# Designing a minibinder against a bacterial NTPase

The target is an NTPase, or possibly one domain of it, from a Deltaproteobacteria bacterium. The site spans loops, strands and a short helical stretch, and contains many arginines and lysines along with some nonpolar residues.

Target sequence: MKKKIFITGKPRVGKTTLVKKILSSLPGVRVEGFYTEEVREGGRRVGFILKTTSGESFPLASLSGASPYRVGRYRVFLDGLDEVVRRMEESRGEADLLVIDEVGKMECFSETFVKFVRALLESEETVLLGTVALKGSGLIEEVKGHPSVDLVTLTEENREAVSGTLLPRLRRLLEGKGSISS

Starting binder, 94 residues: MEEVFDWLEEIAKKYSEEMEKAVKFLRSVYENPEELEKLPPETRKELKEMLEELRKIADSGPPSNDLVDNIEFIVQDLEEMVKYALKKKEEEEQ

The predicted pose of the binder on its target:
């Protein structure tokens, strides 16, 4: 059974929502990681933040600010992501499950992040639940094609079925690791 | 700006149906003075500025796959911005 499960799919198909739903069904599991969330003023999207599984927030991208990294209208800030990666590296030996939402264009500007994900893909012990952009290059394509990765494509049509199959698979992986009891 | 939309439609046809729909939607708004006028002035300015950036990209030659991905992100983000603005205007006119 592959220990790295990545969800891919179109933007706003519900990848983050599915990850959070799965995690809410795993009480007692020690989880380390982050989600990428949109920042909205009213209904208008103005940026993105990283939110760690411990509840801390870090800026990822904004319509303003100084940065040489840009995706569309947004400036991308790497300091927060690099700090989150550092914390995950320090705690991964104690975590039952790592969560990465998302391996996407913004996150992949960080060399620190790219190296970290590559190391996780090569680890035989790491159980990882992540999301990855539907389209991209570099690490994004490496994740989707990596032999250690079980890639699941989320669509509007299969959302319920995917939810129903991923949770039992993840529980089985965590039971085999001794992270949860039967 | 007709040339930018022609170029975007050409790219989108090769890339994805969703991108093509977004490009056609943006074009239908931009080329219709009545629809364009519904957008707040700041929204119209941002739409024009981003289309001008896309024109500069078009003038630089055929885009790489990475650049097409960035173009798609821009197009979809502009689509969301414009749709939000038009929805707000429709709500005001009830």
């Amino acid at each position: 059974m592959k220990k790295k499960i990545f969800i891919t799919g179109k933007p706003r198909v519900g990848k983050t929502t599915l990850v959070k739903k799965i995690l809410s069904s795993l009480p007692g599991v020690r989880v380390e990681g982050f989600y990428t969330e949109e920042v909205r003023e009213g209904g208008r999207r103005v940026g993105f933040i990283l939110k760690t599984t411990s509840g801390e927030s870090f800026p990822l991208a904004s319509l303003s600010g100084a940065s040489p990294y840009r995706v569309g209208r947004y400036r991308v800030f790497l300091d927060g992501l690099d700090e989150v990666v550092r914390r995950m590296e320090e705690s991964r030996g104690e975590a039952d499950l790592l969560v990465i939402d998302e391996v996407g264009k913004m996150e992949c500007f960080s060399e620190t992040f790219v190296k970290f994900v590559r190391a996780l893909l090569e680890s035989e012990e790491t159980v990882l639940l992540g999301t990855v952009a539907l389209k991209g290059s570099g690490l994004i394509e490496e994740v989707k094609g990596h032999p250690s990765v079980d890639l699941v494509t989320l669509t509007e049509e299969n959302r319920e079925a995917v939810s129903g199959t991923l949770l039992p698979r993840l529980r089985r992986l965590l039971e085999g690791k001794g992270s949860i009891s039967s | 700006m007709e040339e930018v939309f022609d170029w975007l439609e050409e790219i989108a046809k090769k890339y994805s149906e969703e991108m093509e729909k977004a490009v056609k939607f943006l074009r239908s708004v931009y080329e219709n003075p009545e629809e364009l006028e519904k957008l707040p002035p700041e929204t119209r300015k941002e739409l024009k500025e981003m289309l001008e950036e896309l024109r500069k990209i078009a003038d630089s030659g055929p885009p790489s796959n990475d650049l097409v991905d960035n173009i798609e992100f821009i197009v979809q983000d502009l689509e969301e911005m414009v749709k939000y603005a038009l929805k707000k205007k429709e709500e005001e006119e009830q």

The binder meets the site mainly through helix 5, with further contacts from helices 1, 2 and 4. All structures and effects on binding are computed, not measured. Each round is compared with the parent sequence, the best design up to that point.

## Helices 5 and 2 at the interface

Round 1 makes two substitutions in binder helix 5, Ile74 to Trp and Asp77 to Ala. Ile74 rests on target Gly72, while Asp77 forms salt bridges with target Arg45 and Arg73 and a hydrogen bond with target Tyr74. The variant ranks far lower and cannot be placed reliably on the target. Lost charge pairing, crowding by tryptophan, or both could be responsible.

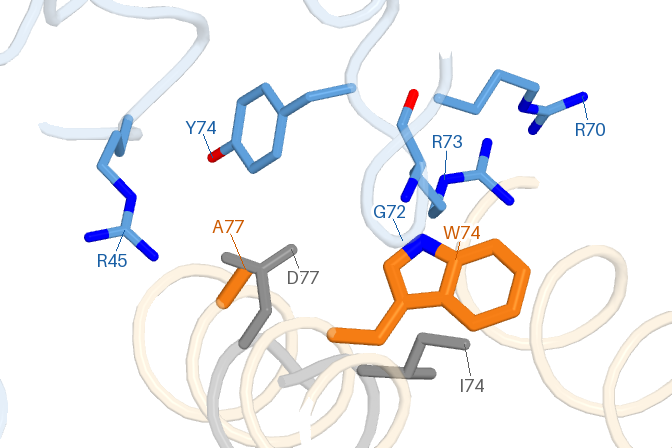
Ile74 to Trp and Asp77 to Ala near target Arg45, Gly72, Arg73 and Tyr74, with old side chains gray, new ones orange and target residues blue. Throughout, dashed lines are the polar contacts of just the one model drawn; some don't hold up in repeat predictions, and the text doesn't count them.

Round 2 changes Glu18 to Asn in helix 2, where the glutamate pairs with target Lys10. Predicted affinity is essentially unchanged, and the parent sequence stays. Asparagine only grazes the lysine, suggesting that this salt bridge is dispensable.

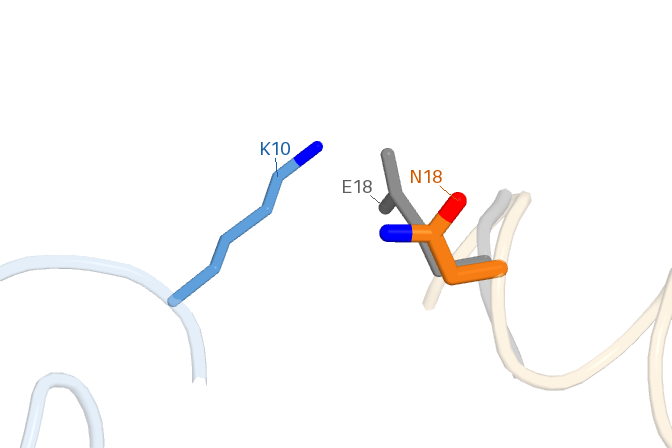
Glu18 to Asn beside target Lys10.

Round 3 combines Glu18 to Asp with Asp69 to Ile in helix 5. The original acids pair with target Lys10 and Lys105, respectively. This design ranks higher, and both substitutions are carried forward. Asp18 keeps its salt bridge, while Ile69 lies against Lys105, perhaps suiting the lysine's hydrocarbon stem. Binder Asn70 also gains a hydrogen bond to the backbone of target Gly72. Neither substitution can be credited alone.

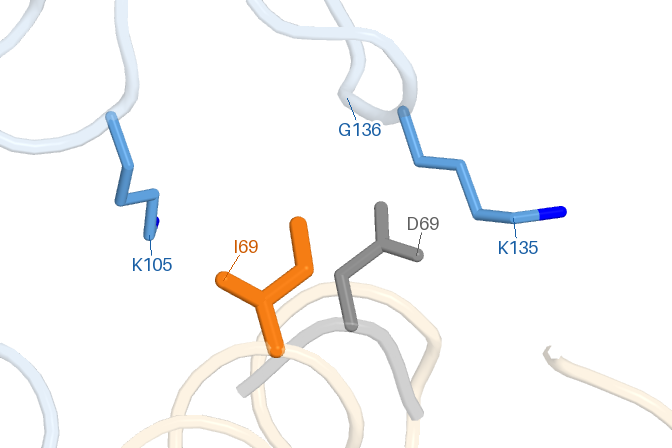
Asp69 to Ile near target Lys105, Lys135 and Gly136.

Round 4 changes Phe73 to Tyr in helix 5, where the ring sits against target Phe48, Val71 and Tyr74. The ranking holds about level, and phenylalanine stays. Tyrosine keeps these contacts and adds target Met106, so the patch seems to accept a hydroxyl without rewarding it.

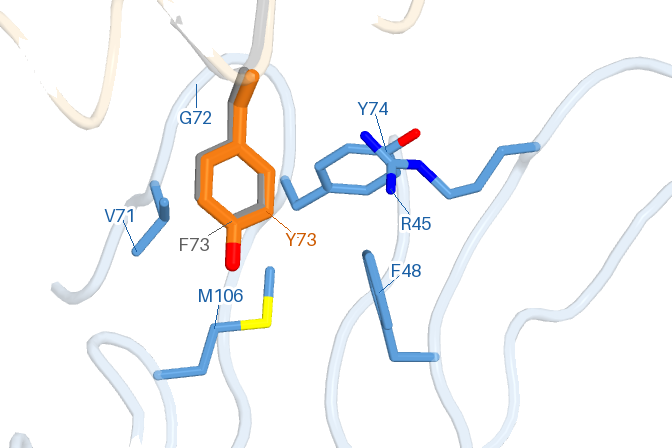
Phe73 to Tyr among target Phe48, Val71, Tyr74 and Met106.

Round 5 pairs Ile69 to Thr with Glu80 to Lys. Ile69 touches target Lys105, and Glu80, further along helix 5, forms salt bridges with target Arg12 and Arg40. Predicted affinity decreases sharply. No dependable bound arrangement emerges; a lysine facing arginines is plausibly repelled, although the threonine may contribute too.

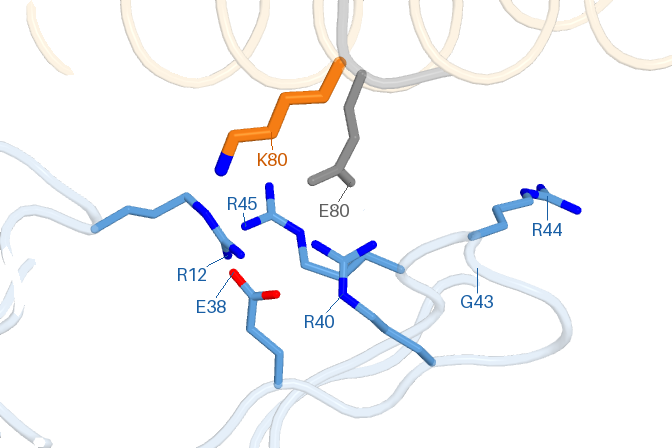
Glu80 to Lys near target Arg12, Arg40 and Arg45.

Round 6 changes Asp18 to Leu, replacing the binder's partner for target Lys10. The result is expected to be a much weaker binder. Leucine finds no lasting contact, and binder Tyr15 and Asp66 lose interactions with target Lys135 and Ser137. Since asparagine is tolerated here, a shifted fit caused by the nonpolar side chain is a likelier cause than lost charge alone.

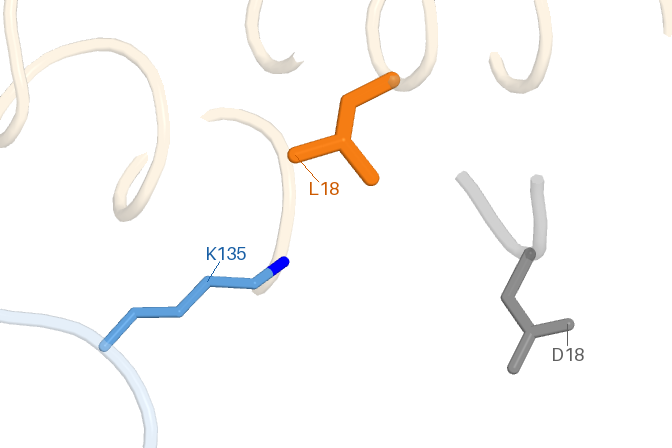
Asp18 to Leu with target Lys135, the old binder superimposed on the new pose.

## Helix 5 along the nonpolar patch and its basic neighbors

Round 7 changes Ile69 to Gln at the contact with target Lys105. The design ranks lower. Glutamine lies instead against target Lys135 and Gly136, hydrogen bonding to the glycine backbone, which apparently does not make up for the packing it gives up.

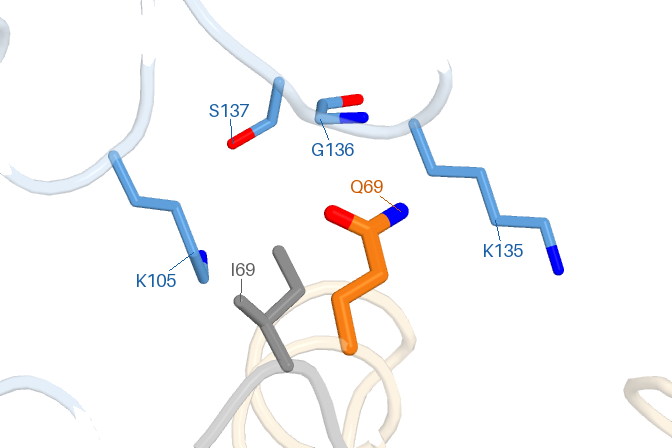
Ile69 to Gln near target Lys105, Lys135 and Gly136.

In round 8, Phe73 to His alters the binder ring that meets target Phe48, Val71 and Tyr74. Predicted affinity decreases greatly, and the binder's placement becomes uncertain. A smaller, more polar ring probably covers this nonpolar surface poorly.

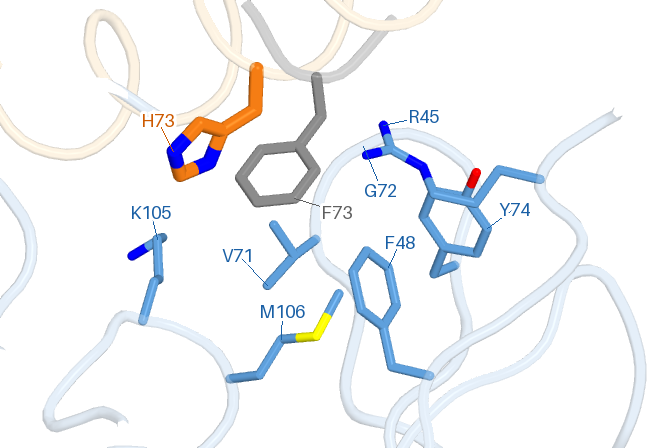
Phe73 to His among target Phe48, Val71 and Tyr74.

Round 9 changes Glu80 to Gln, replacing the acid paired with target Arg12 and Arg40. A weaker binder is expected. The salt bridges give way to a hydrogen bond with Arg40. Because the two side chains are similar in size, the difference points to charge.

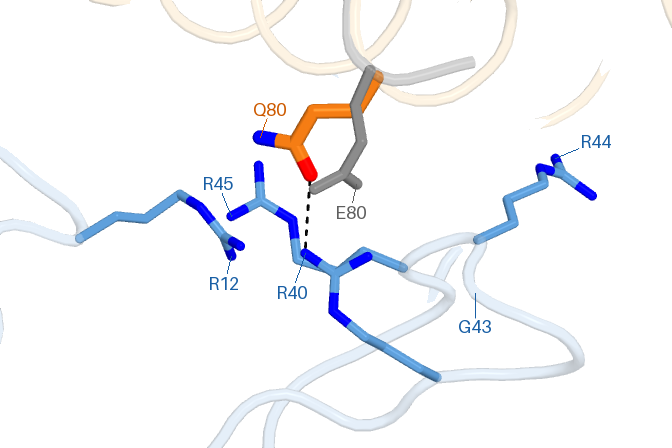
Glu80 to Gln facing target Arg12 and Arg40.

Round 10 makes the substitution Phe73 to Asp, again at the contact with target Phe48, Val71 and Tyr74. It ranks far below the parent sequence. Aspartate leaves that patch for a salt bridge with target Lys105, and several hydrogen bonds elsewhere disappear. Even on this basic surface, a charge pair seems a poor exchange for aromatic packing.

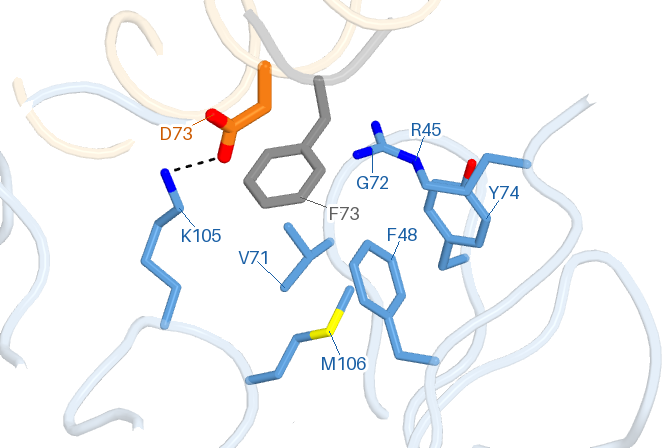
Phe73 to Asp with target Phe48, Val71, Tyr74 and Lys105.

Round 11 changes Glu80 to Asp, shortening the acid that reaches target Arg12 and Arg40. Predicted affinity increases, and Asp80 enters the parent sequence. Both salt bridges persist, and binder Phe73 now touches target Met106. The shorter side chain may seat the helix better or give up less freedom on binding.

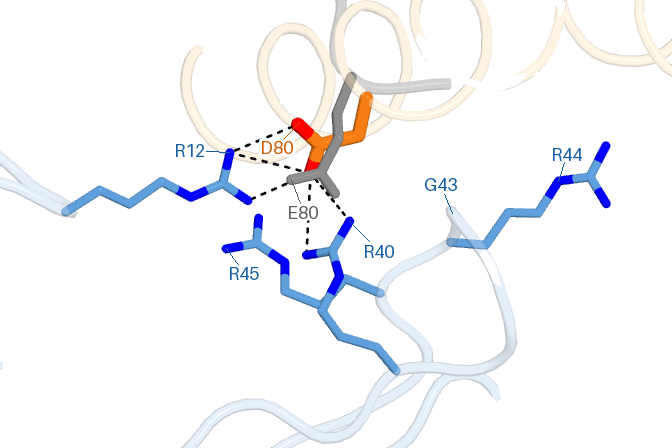
Glu80 to Asp facing target Arg12 and Arg40.

## Contacts with the target's loops

Round 12 changes Tyr15 to Lys in helix 1, where the tyrosine leans on target Lys135 and shares a backbone hydrogen bond with it. The variant ranks lower. Both contacts survive, so they do not explain the result, though repulsion between the lysines might.

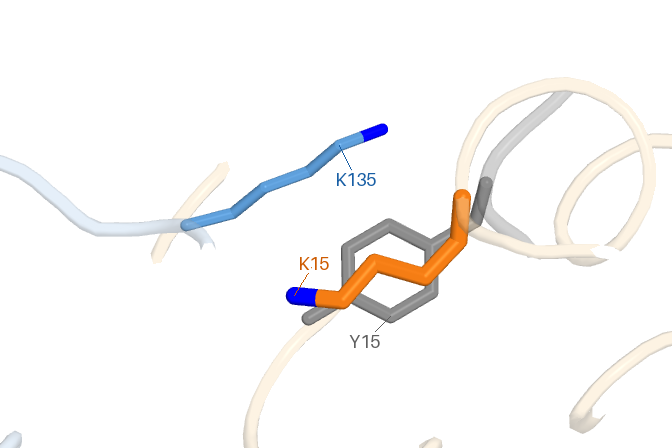
Tyr15 to Lys beside target Lys135.

Round 13 changes Asp80 to Leu at the salt bridges with target Arg12 and Arg40. Predicted affinity decreases steeply. Leucine merely brushes the surrounding residues, probably because it offers the arginines neither a charge nor a hydrogen bond acceptor.

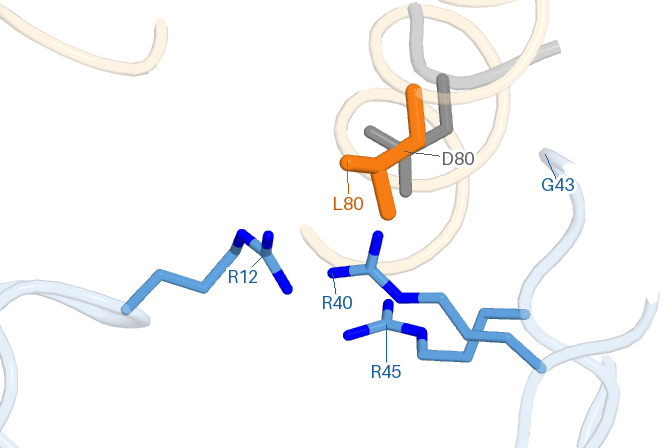
Asp80 to Leu near target Arg12, Arg40 and Arg45.

Round 14 changes Asn70 to Glu in helix 5. The asparagine lies against target Val71 and Gly72 and hydrogen bonds to the glycine backbone. This is expected to be a weaker binder. The contacts stay the same, leaving the cause unclear; the longer side chain may fit awkwardly, and its charge finds no partner.

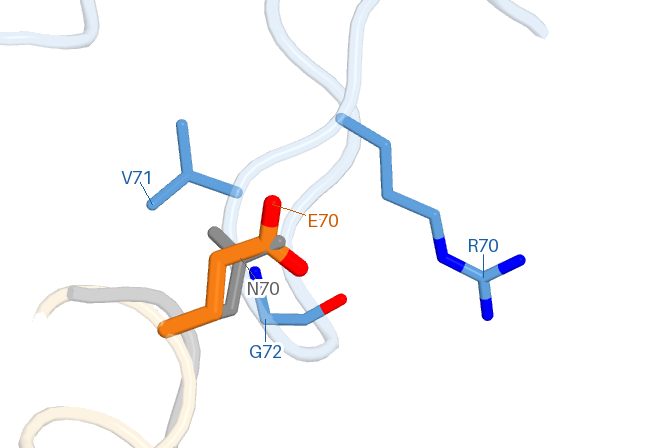
Asn70 to Glu beside target Arg70, Val71 and Gly72.

Round 15 combines Glu53 to Met in helix 4 with Asn65 to Gln in helix 5. Glu53 only skims target Arg73, and Asn65 has no consistent target contact. The pair ranks higher and is carried forward. Met53 settles against Arg73, as does binder Asp77, while Gln65 lightly touches target Gly136 and Ser137. Packing around the arginine may help, but the two substitutions are not tested separately.

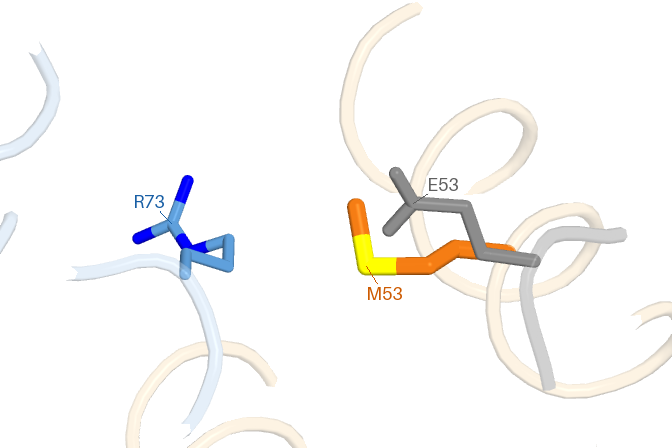
Glu53 to Met beside target Arg73.

Round 16 changes Asn70 to Asp at the contact with target Val71 and Gly72. Predicted affinity increases, and the substitution is kept. Aspartate preserves the packing and the hydrogen bond and adds a salt bridge with target Lys105, which also gains a backbone hydrogen bond with binder Asp66. Given the glutamate result, the charge seems useful only when a short side chain positions it.

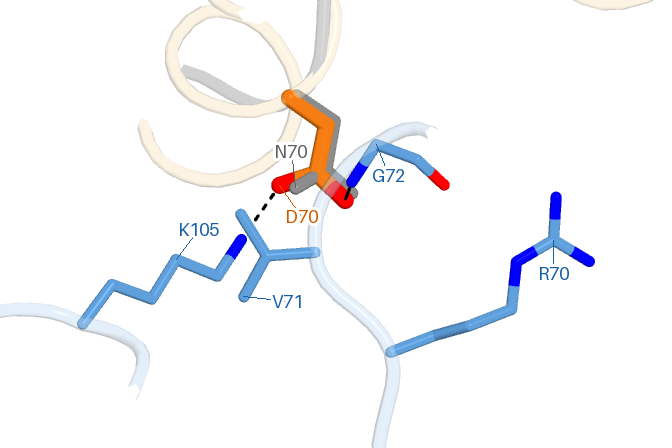
Asn70 to Asp near target Val71, Gly72 and Lys105.

Round 17 joins Met50 to Gln in helix 4 with Asp70 to Ile. Met50 rests on target Arg73, and Asp70 engages target Val71, Gly72 and Lys105. The design ranks much lower. Gln50 touches Gly72 and Arg73, while Ile70 retains only packing against Lys105, and helix 4 loses polar contacts with target Arg44. Removing the aspartate's interactions is a plausible cause, though either substitution could contribute.

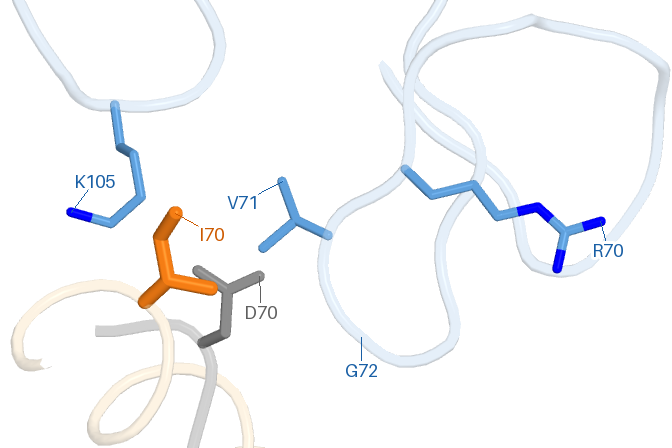
Asp70 to Ile near target Val71, Gly72 and Lys105.

## The interface as a whole

The best design comes from round 16 and ranks far higher than the start. It carries Glu18 to Asp, Glu53 to Met, Asn65 to Gln, Asp69 to Ile, Asn70 to Asp and Glu80 to Asp.

Final sequence: MEEVFDWLEEIAKKYSEDMEKAVKFLRSVYENPEELEKLPPETRKELKEMLEMLRKIADSGPPSQDLVIDIEFIVQDLEDMVKYALKKKEEEEQ

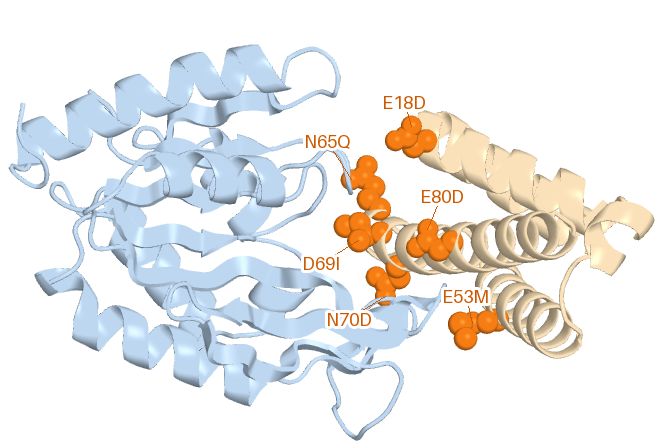
The final complex, with the target pale blue, the binder pale orange and side chains that differ from the start as orange spheres.

The predictions favor an aromatic anchor flanked by short acids on helix 5. Binder position 73 suits phenylalanine or tyrosine against target Phe48, Val71, Tyr74 and Met106. Aspartate is preferred over glutamate or an amide at binder position 70, beside target Lys105, and at position 80, facing target Arg12 and Arg40. Binder Asp77, paired with target Arg45 and Arg73, also looks worth keeping, although it is only changed together with Ile74.

Around this core, the predictions favor isoleucine over glutamine at binder position 69, tyrosine over lysine at 15, and a polar residue at 18. Binder Met50 and Met53 cover target Arg73, with their individual value unresolved. The choices to avoid are histidine or aspartate at the aromatic anchor, an uncharged residue at 80, leucine at 18, and lysines facing the target's own positive charges.